The target is a VOC domain-containing protein from the Terrabacteria group.

Target sequence: MEKRNHHPVRSVKHMEIKLAQTFIAVDDHDKALTFYRDVLGLEVRNDVGFEGMRWVTVGSPAQPDVEIVLEPPLADPNAPAADKQAMAELLAKGLLRGVIFSTDDVDATFERIRAAGGEVLQEPIDQPYGVRDCAFRDPAGNMLRFNQPRKG

Starting minibinder sequence: RDEESEKFVAIVRRLLKKFKEAYEKSKGNPETRPEYPKILDKIKELLEKFSTPSPYETVMKMLAIIKKLQ

Predicted complex (target, then binder):
Amino acid sequence: MEKRNHHPVRSVKHMEIKLAQTFIAVDDHDKALTFYRDVLGLEVRNDVGFEGMRWVTVGSPAQPDVEIVLEPPLADPNAPAADKQAMAELLAKGLLRGVIFSTDDVDATFERIRAAGGEVLQEPIDQPYGVRDCAFRDPAGNMLRFNQPRKG
Amino acid sequence: RDEESEKFVAIVRRLLKKFKEAYEKSKGNPETRPEYPKILDKIKELLEKFSTPSPYETVMKMLAIIKKLQ
């Protein structure tokens, strides 16, 4: 019977970093919710307000630990008013990115958003990097992508 | 500080006053959390010194927590 090899095994705790929240700039929370909640089916995790300030977060039921904060561009008071205005103008021009969503059925996702009146930036196509994706502009002007990993 | 920062601080002070008043009305309730006054004082300190990088986010997250507890 072989003796067990004596190597002290020290437990090293891994530091895990996970995405918990990200931000999408919006200019009107109610318009944003008609898209993110009503069209995309994200659930509202927070919607609270006080004196013109509002905190709205949404997330996929499939990802309970991840939220998207829907927030005016440069909401923090430390940002100068001119920079807030400049960022709001860039948003309205469609020059900002939102996020990339993944879906099991990008063609169905595309039709749902298109039928709801979403502004199409790219119809679904098979990309050479292994996904089928499409793109839309959200109500505030952000570019969003929806991708479906390909089977091969 | 510029005009927008002063408006923000004023709004936050009114919000903290409302939270403190709600706590005082409820502190005879056995479910009231005794740590709330210390939390509110800490938020006030952070905002007066602007010692958090995201004051708006900090305030709104605290509002969300407090409203869920009421």

All structures and effects on binding described here were predicted by computation, not measured.

## Design 1: position 16

With p.Leu16Tyr in helix 1, the binder was predicted to outperform the starting sequence, and it became the working design. Neither leucine nor tyrosine made steady contact with the target. Nearby, binder Arg14 gained packing against target Phe50, so any benefit was probably indirect.

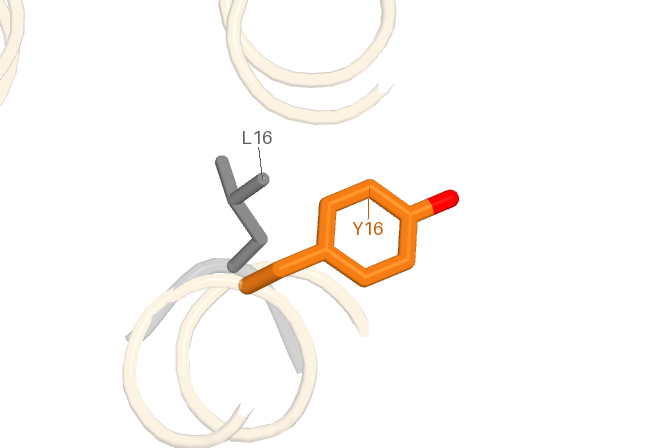
Binder edit p.Leu16Tyr, with the old side chain gray and the new one orange; target residues, blue in the close-ups, are too distant to appear here. The close-ups each come from a single predicted structure, whose polar contacts are dashed; the discussion ignores those that don't recur across predictions.

## Design 2: position 4

For p.Glu4Lys in helix 1, the binding outlook was strongly negative, and the edit was dropped. Glu4 had rested against target Ala81 and, in the starting complex, formed a salt bridge with target Lys84. The variant could not be placed reliably on the target, perhaps because it put positive charge beside that lysine.

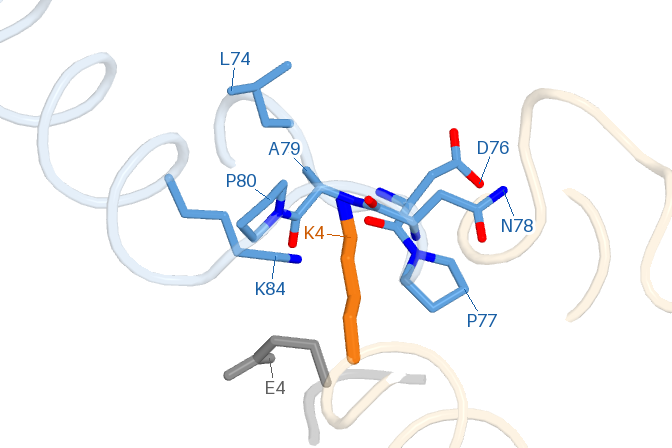
Edit p.Glu4Lys, laid onto the earlier pose, near target Asp76 through Pro80 and Lys84.

## Design 3: position 15

The p.Leu15Met variant was expected to bind more tightly than the working design, and replaced it. Both side chains reached from helix 1 to target Phe50. Flexible, unbranched methionine may have fitted the aromatic ring better, although the contacts alone did not explain the gain.

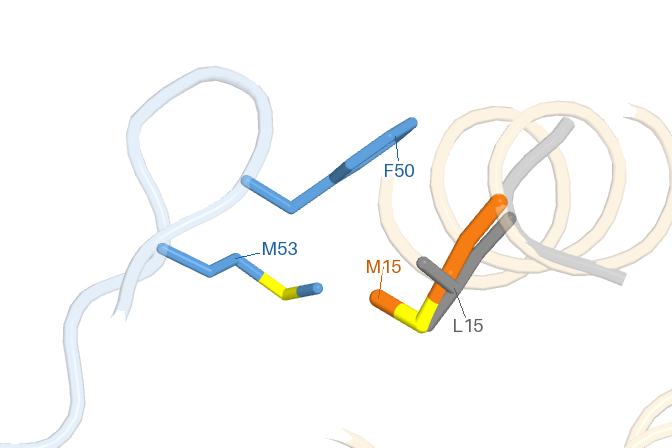
Edit p.Leu15Met with target Phe50 and Met53.

## Design 4: position 7

Per the model, p.Lys7Pro lowered affinity sharply, so Lys7 stayed. Neither residue contacted the target steadily, but proline lacks the backbone NH that a helix needs and probably distorted helix 1. Consistent with that, binder Glu4 left target Ala81 and Lys84, and binder Ser5 lost its hydrogen bond to the backbone of target Pro77.

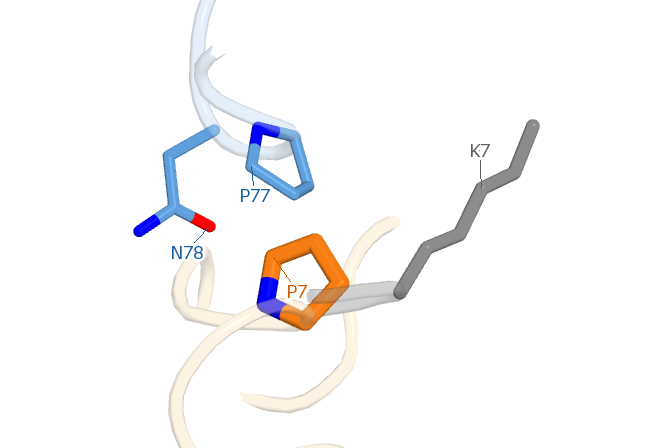
Edit p.Lys7Pro with target Pro77 and Asn78.

## Design 5: positions 6, 64 and 67

Swapping in p.Glu6Ser, p.Ala64Val and p.Lys67His together gave a much weaker predicted binder, and the set was discarded. Position 6 in helix 1 had no steady target contact either way. In helix 3, Val64 packed against target Asn46, which alanine had only grazed, and His67 kept the lysine's contact with target Val48. Elsewhere, binder Glu4 lost target Ala81 and Lys84, and binder Phe50 lost target Pro77. No single edit could be blamed.

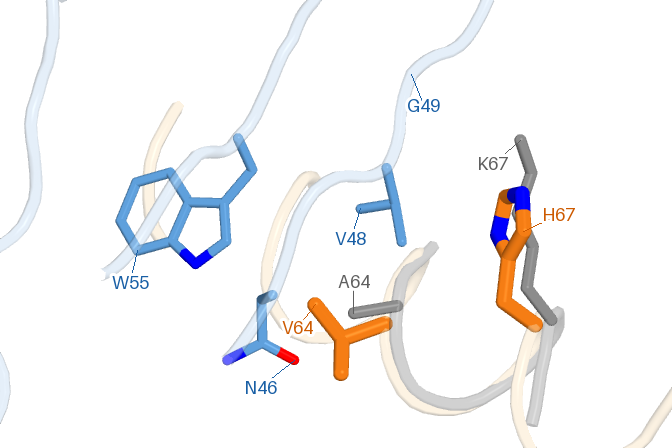
Edits p.Ala64Val and p.Lys67His with target Asn46, Val48, Gly49 and Trp55.

## Design 6: position 8

With p.Phe8Asn, the working design remained by far the better predicted binder. Phe8 in helix 1 had bridged target Met53 and Pro77, linking a strand to a loop. A small polar amide probably could not fill that nonpolar space, and the variant had no dependable docking position.

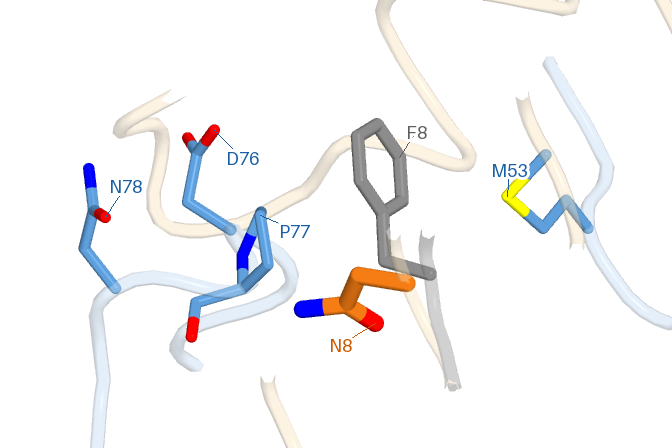
Edit p.Phe8Asn, laid onto the earlier pose, with target Met53, Asp76, Pro77 and Asn78.

## Design 7: position 60

The outlook for p.Met60Arg was a steep fall in binding, and methionine was retained. From helix 3, Met60 had lain across target Met53, Arg54 and Trp55. With arginine, the binding mode became uncertain, plausibly because a charge would be buried against a largely hydrophobic strand surface.

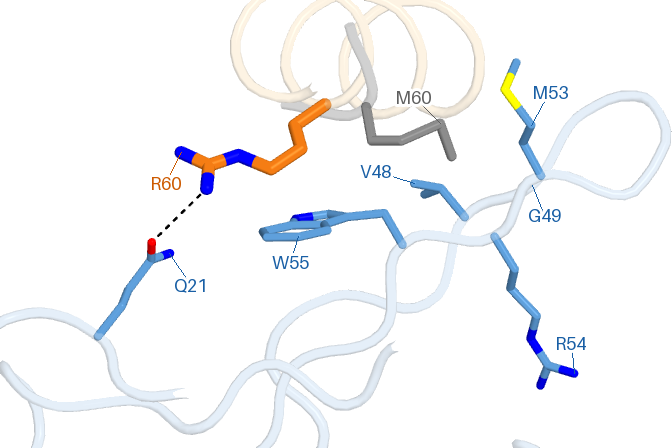
Edit p.Met60Arg with target Gln21, Val48, Gly49, Met53, Arg54 and Trp55.

## Design 8: position 55

The p.Pro55Thr variant was expected to bind far more weakly and was set aside. At the start of helix 3, Pro55 had nestled against target Asp76 and Pro77, whereas threonine made no lasting contact. Binder Tyr56 also lost its backbone hydrogen bond to Asp76, and contacts from helix 1 slipped. The rigid ring probably provided both a packing surface and the right local backbone shape.

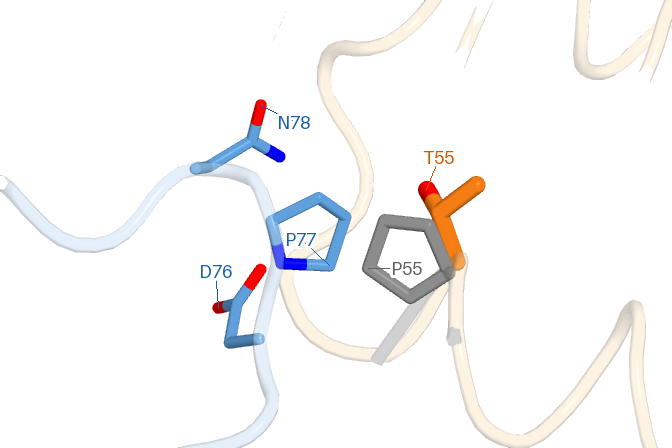
Edit p.Pro55Thr with target Asp76, Pro77 and Asn78.

## Design 9: position 63

According to the model, p.Leu63Ala reduced affinity, so it was not kept. Leu63 in helix 3 had covered target Val48 and Gly49, while alanine only brushed Val48. Glycine offers no side chain, so the binder probably had to supply the bulk here. Binder Glu4 also lost its packing on target Ala81 and Lys84.

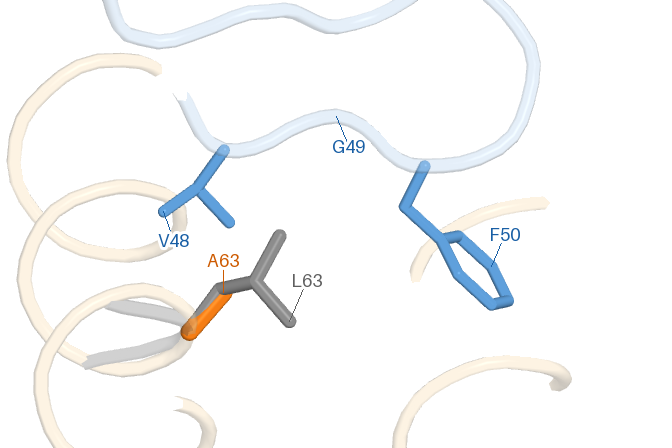
Edit p.Leu63Ala with target Val48, Gly49 and Phe50.

## Design 10: position 11

Introducing p.Ile11Arg left a much weaker predicted binder, and the working design stood. Ile11 in helix 1 had packed against target Phe50 and Met53. The variant yielded no trustworthy complex, suggesting that this oily patch could not accommodate a long charged side chain, even with target Glu51 nearby.

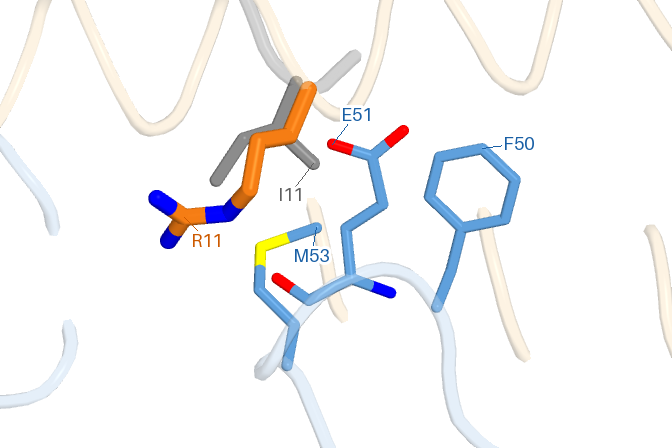
Edit p.Ile11Arg, laid onto the earlier pose, with target Phe50, Glu51 and Met53.

## Design 11: position 4

With p.Glu4Pro, the binder was predicted to fall far behind the working design, which was kept. Glu4 had packed on target Ala81 and Lys84, but proline only skimmed target Asn78. Binder Ser5 traded its hydrogen bond with target Pro77 for one with Asn78, and binder Phe50 and Pro55 both lost Pro77. Removing the long acidic side chain, or constraining the backbone, apparently changed how the binder met this loop.

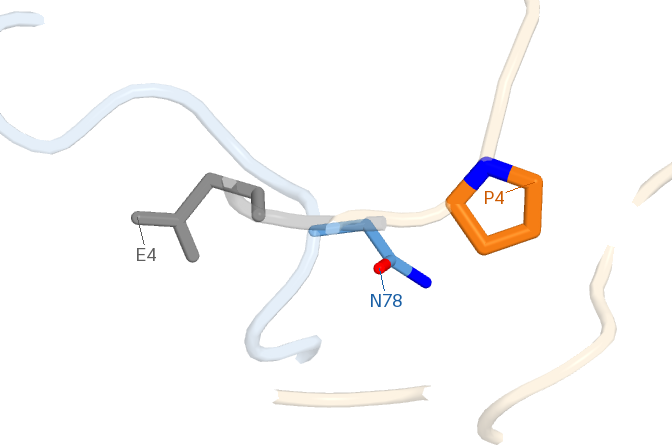
Edit p.Glu4Pro, with the old binder laid onto the new pose, beside target Asn78.

## Design 12: position 15

For p.Met15Val, the binding forecast was strongly unfavorable, and Met15 stayed. Valine still touched target Phe50, but binder Arg14 lost that ring as binder Leu63 gained it, and binder Glu4 left target Ala81 and Lys84. Shorter than methionine or leucine and less suited to a helix, valine may have forced the surrounding packing to shift.

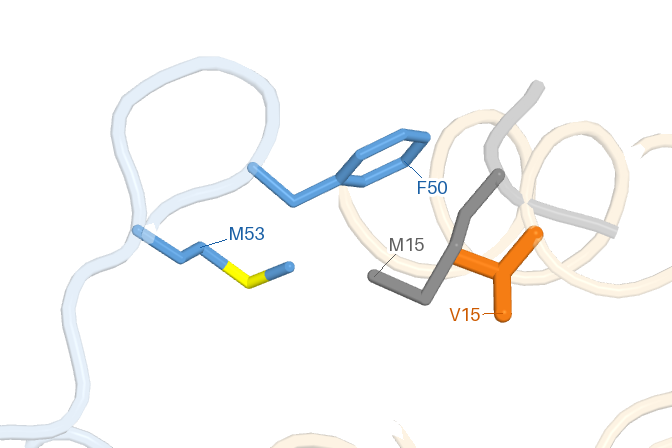
Edit p.Met15Val with target Phe50 and Met53.

## Design 13: positions 7, 42 and 62

The variant combining p.Lys7Pro, p.Lys42Glu and p.Met62Tyr was expected to bind far more weakly and was not pursued. The original residues, in helices 1, 2 and 3 respectively, had no steady target contacts, yet the model could no longer settle on a complex. The proline had been damaging alone in design 4 and may have sufficed, leaving the other edits' effects unknown.

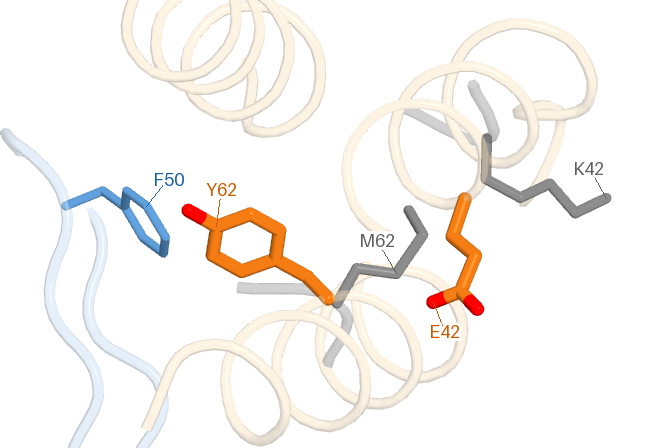
Edits p.Met62Tyr and p.Lys42Glu with target Phe50.

## Design 14: positions 36, 45 and 64

Together, p.Tyr36Leu, p.Glu45Ala and p.Ala64Val raised the modelled affinity, and all three entered the working design. Positions 36 and 45 in helix 2 had no steady target contact before or after. Val64 packed against target Asn46 and Val48, both barely within alanine's reach, and binder Met60 gained contact with Val48. Fuller packing there was a plausible explanation, but valine was never tested alone and had also appeared in the much weaker prediction for design 5.

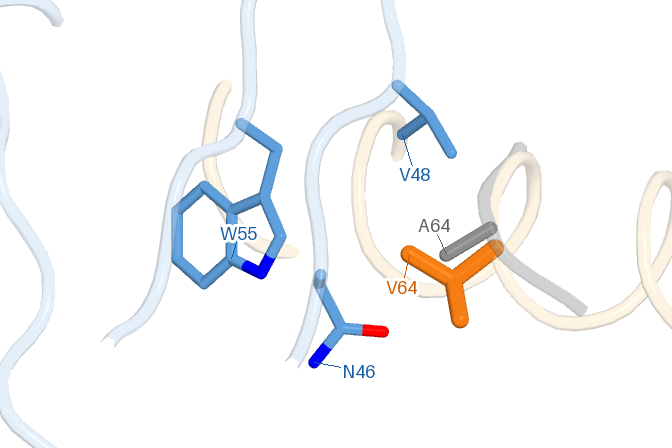
Edit p.Ala64Val with target Asn46, Val48 and Trp55.

## Design 15: position 54

Swapping in p.Ser54Tyr made a weaker predicted binder, so serine was kept. In the loop before helix 3, Ser54 had only grazed target Asp76. Tyrosine packed against target Phe23, Glu71, Ala75 and Asp76 and hydrogen-bonded to Glu71. However, binder Glu4 lost target Ala81 and Lys84, and binder Met60 lost target Val48. Fitting the large ring may have cost more elsewhere than it gained locally.

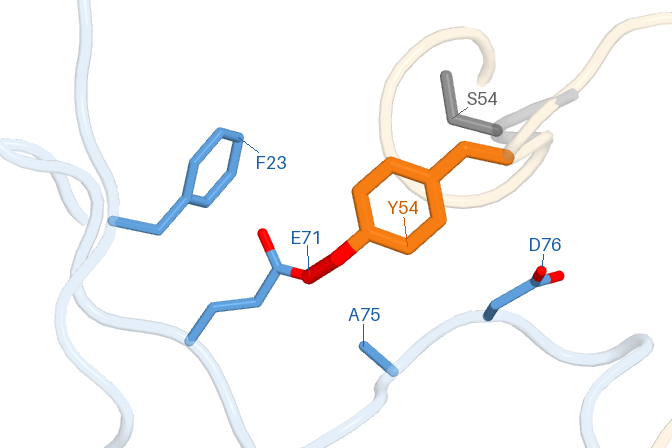
Edit p.Ser54Tyr with target Phe23, Glu71, Ala75 and Asp76.

## Design 16: position 4

With p.Glu4Arg, the working design remained the better predicted binder. Arginine formed a salt bridge with target Asp76 in place of glutamate's packing on target Ala81 and Lys84. Helix 1 gained other contacts, but binder Ser5 lost its bond to target Pro77, binder Phe8 lost target Met53, and binder Arg14 lost target Phe50. The new charge pair may have drawn the helix out of its earlier fit.

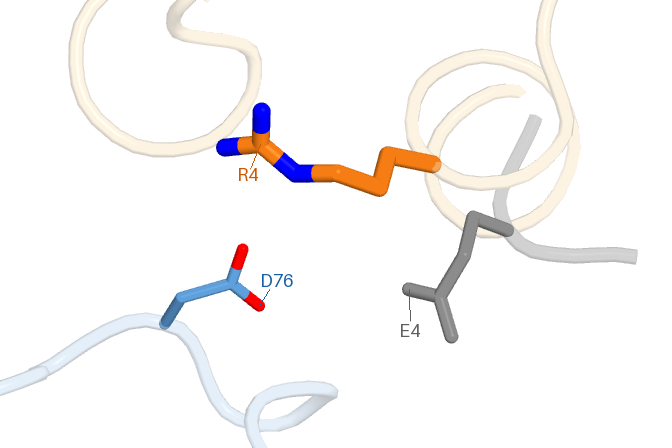
Edit p.Glu4Arg, with the old binder laid onto the new pose, beside target Asp76.

## Design 17: position 56

For p.Tyr56Phe in helix 3, the binding outlook was roughly neutral, and the working design kept tyrosine. Tyr56 had packed on target Met53, Ala75 and Asp76, bonding to the backbone of target Arg54 and, through its own backbone, to Asp76. Phenylalanine lost those hydrogen bonds and the Asp76 packing, but held Met53 and Ala75 and added target Trp55. The ring therefore seemed to matter more than the hydroxyl.

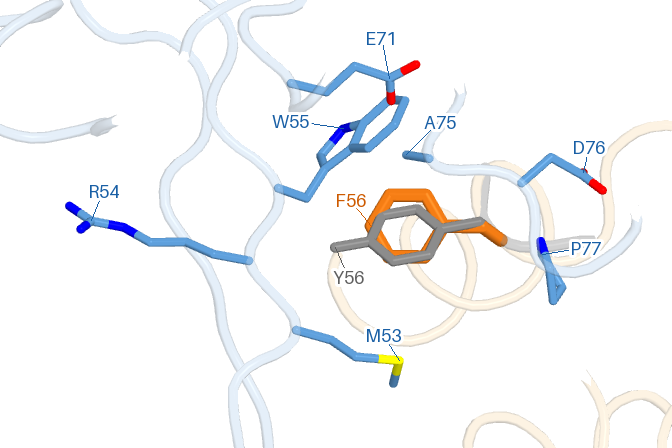
Edit p.Tyr56Phe with target Met53, Arg54, Trp55, Glu71 and Ala75 through Pro77.

## Final design and target preferences

Design 14 was the best overall, carrying p.Leu15Met, p.Leu16Tyr, p.Tyr36Leu, p.Glu45Ala and p.Ala64Val. It had a confidently modelled interface and was predicted to bind far better than the starting sequence.

Final sequence: RDEESEKFVAIVRRMYKKFKEAYEKSKGNPETRPELPKILDKIKALLEKFSTPSPYETVMKMLVIIKKLQ

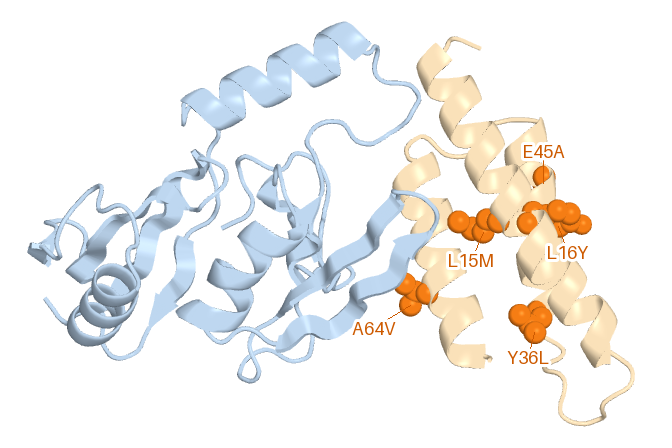
The final complex, with the target pale blue, the binder pale orange and side chains that differ from the start as orange spheres.

The predictions favored hydrophobic coverage of the target's strand surface from Val48 to Trp55. On binder helix 1, that meant Phe8 between target Met53 and Pro77, Ile11 against target Phe50 and Met53, and methionine at 15, ahead of leucine and well ahead of valine. On helix 3, it meant either aromatic ring tried at 56, methionine at 60 and leucine's bulk at 63. Val64 fitted, though its own contribution was unresolved.

Along the target's stretch from Asp76 to Lys84, the predictions favored binder Pro55 and Glu4, with binder Ser5 bonding to the backbone of target Pro77. Binder Arg14 paired with target Glu51 and binder Lys61 bonded to target Gln21, but neither was tested by an edit.

The predictions disfavored arginine at binder positions 11 and 60, asparagine at 8, positive charge at 4, proline at 4 or 7, and shorter side chains at 15 and 63. They also disfavored tyrosine at 54 and, like arginine at 4, it showed that attractive new contacts could come at the expense of established ones.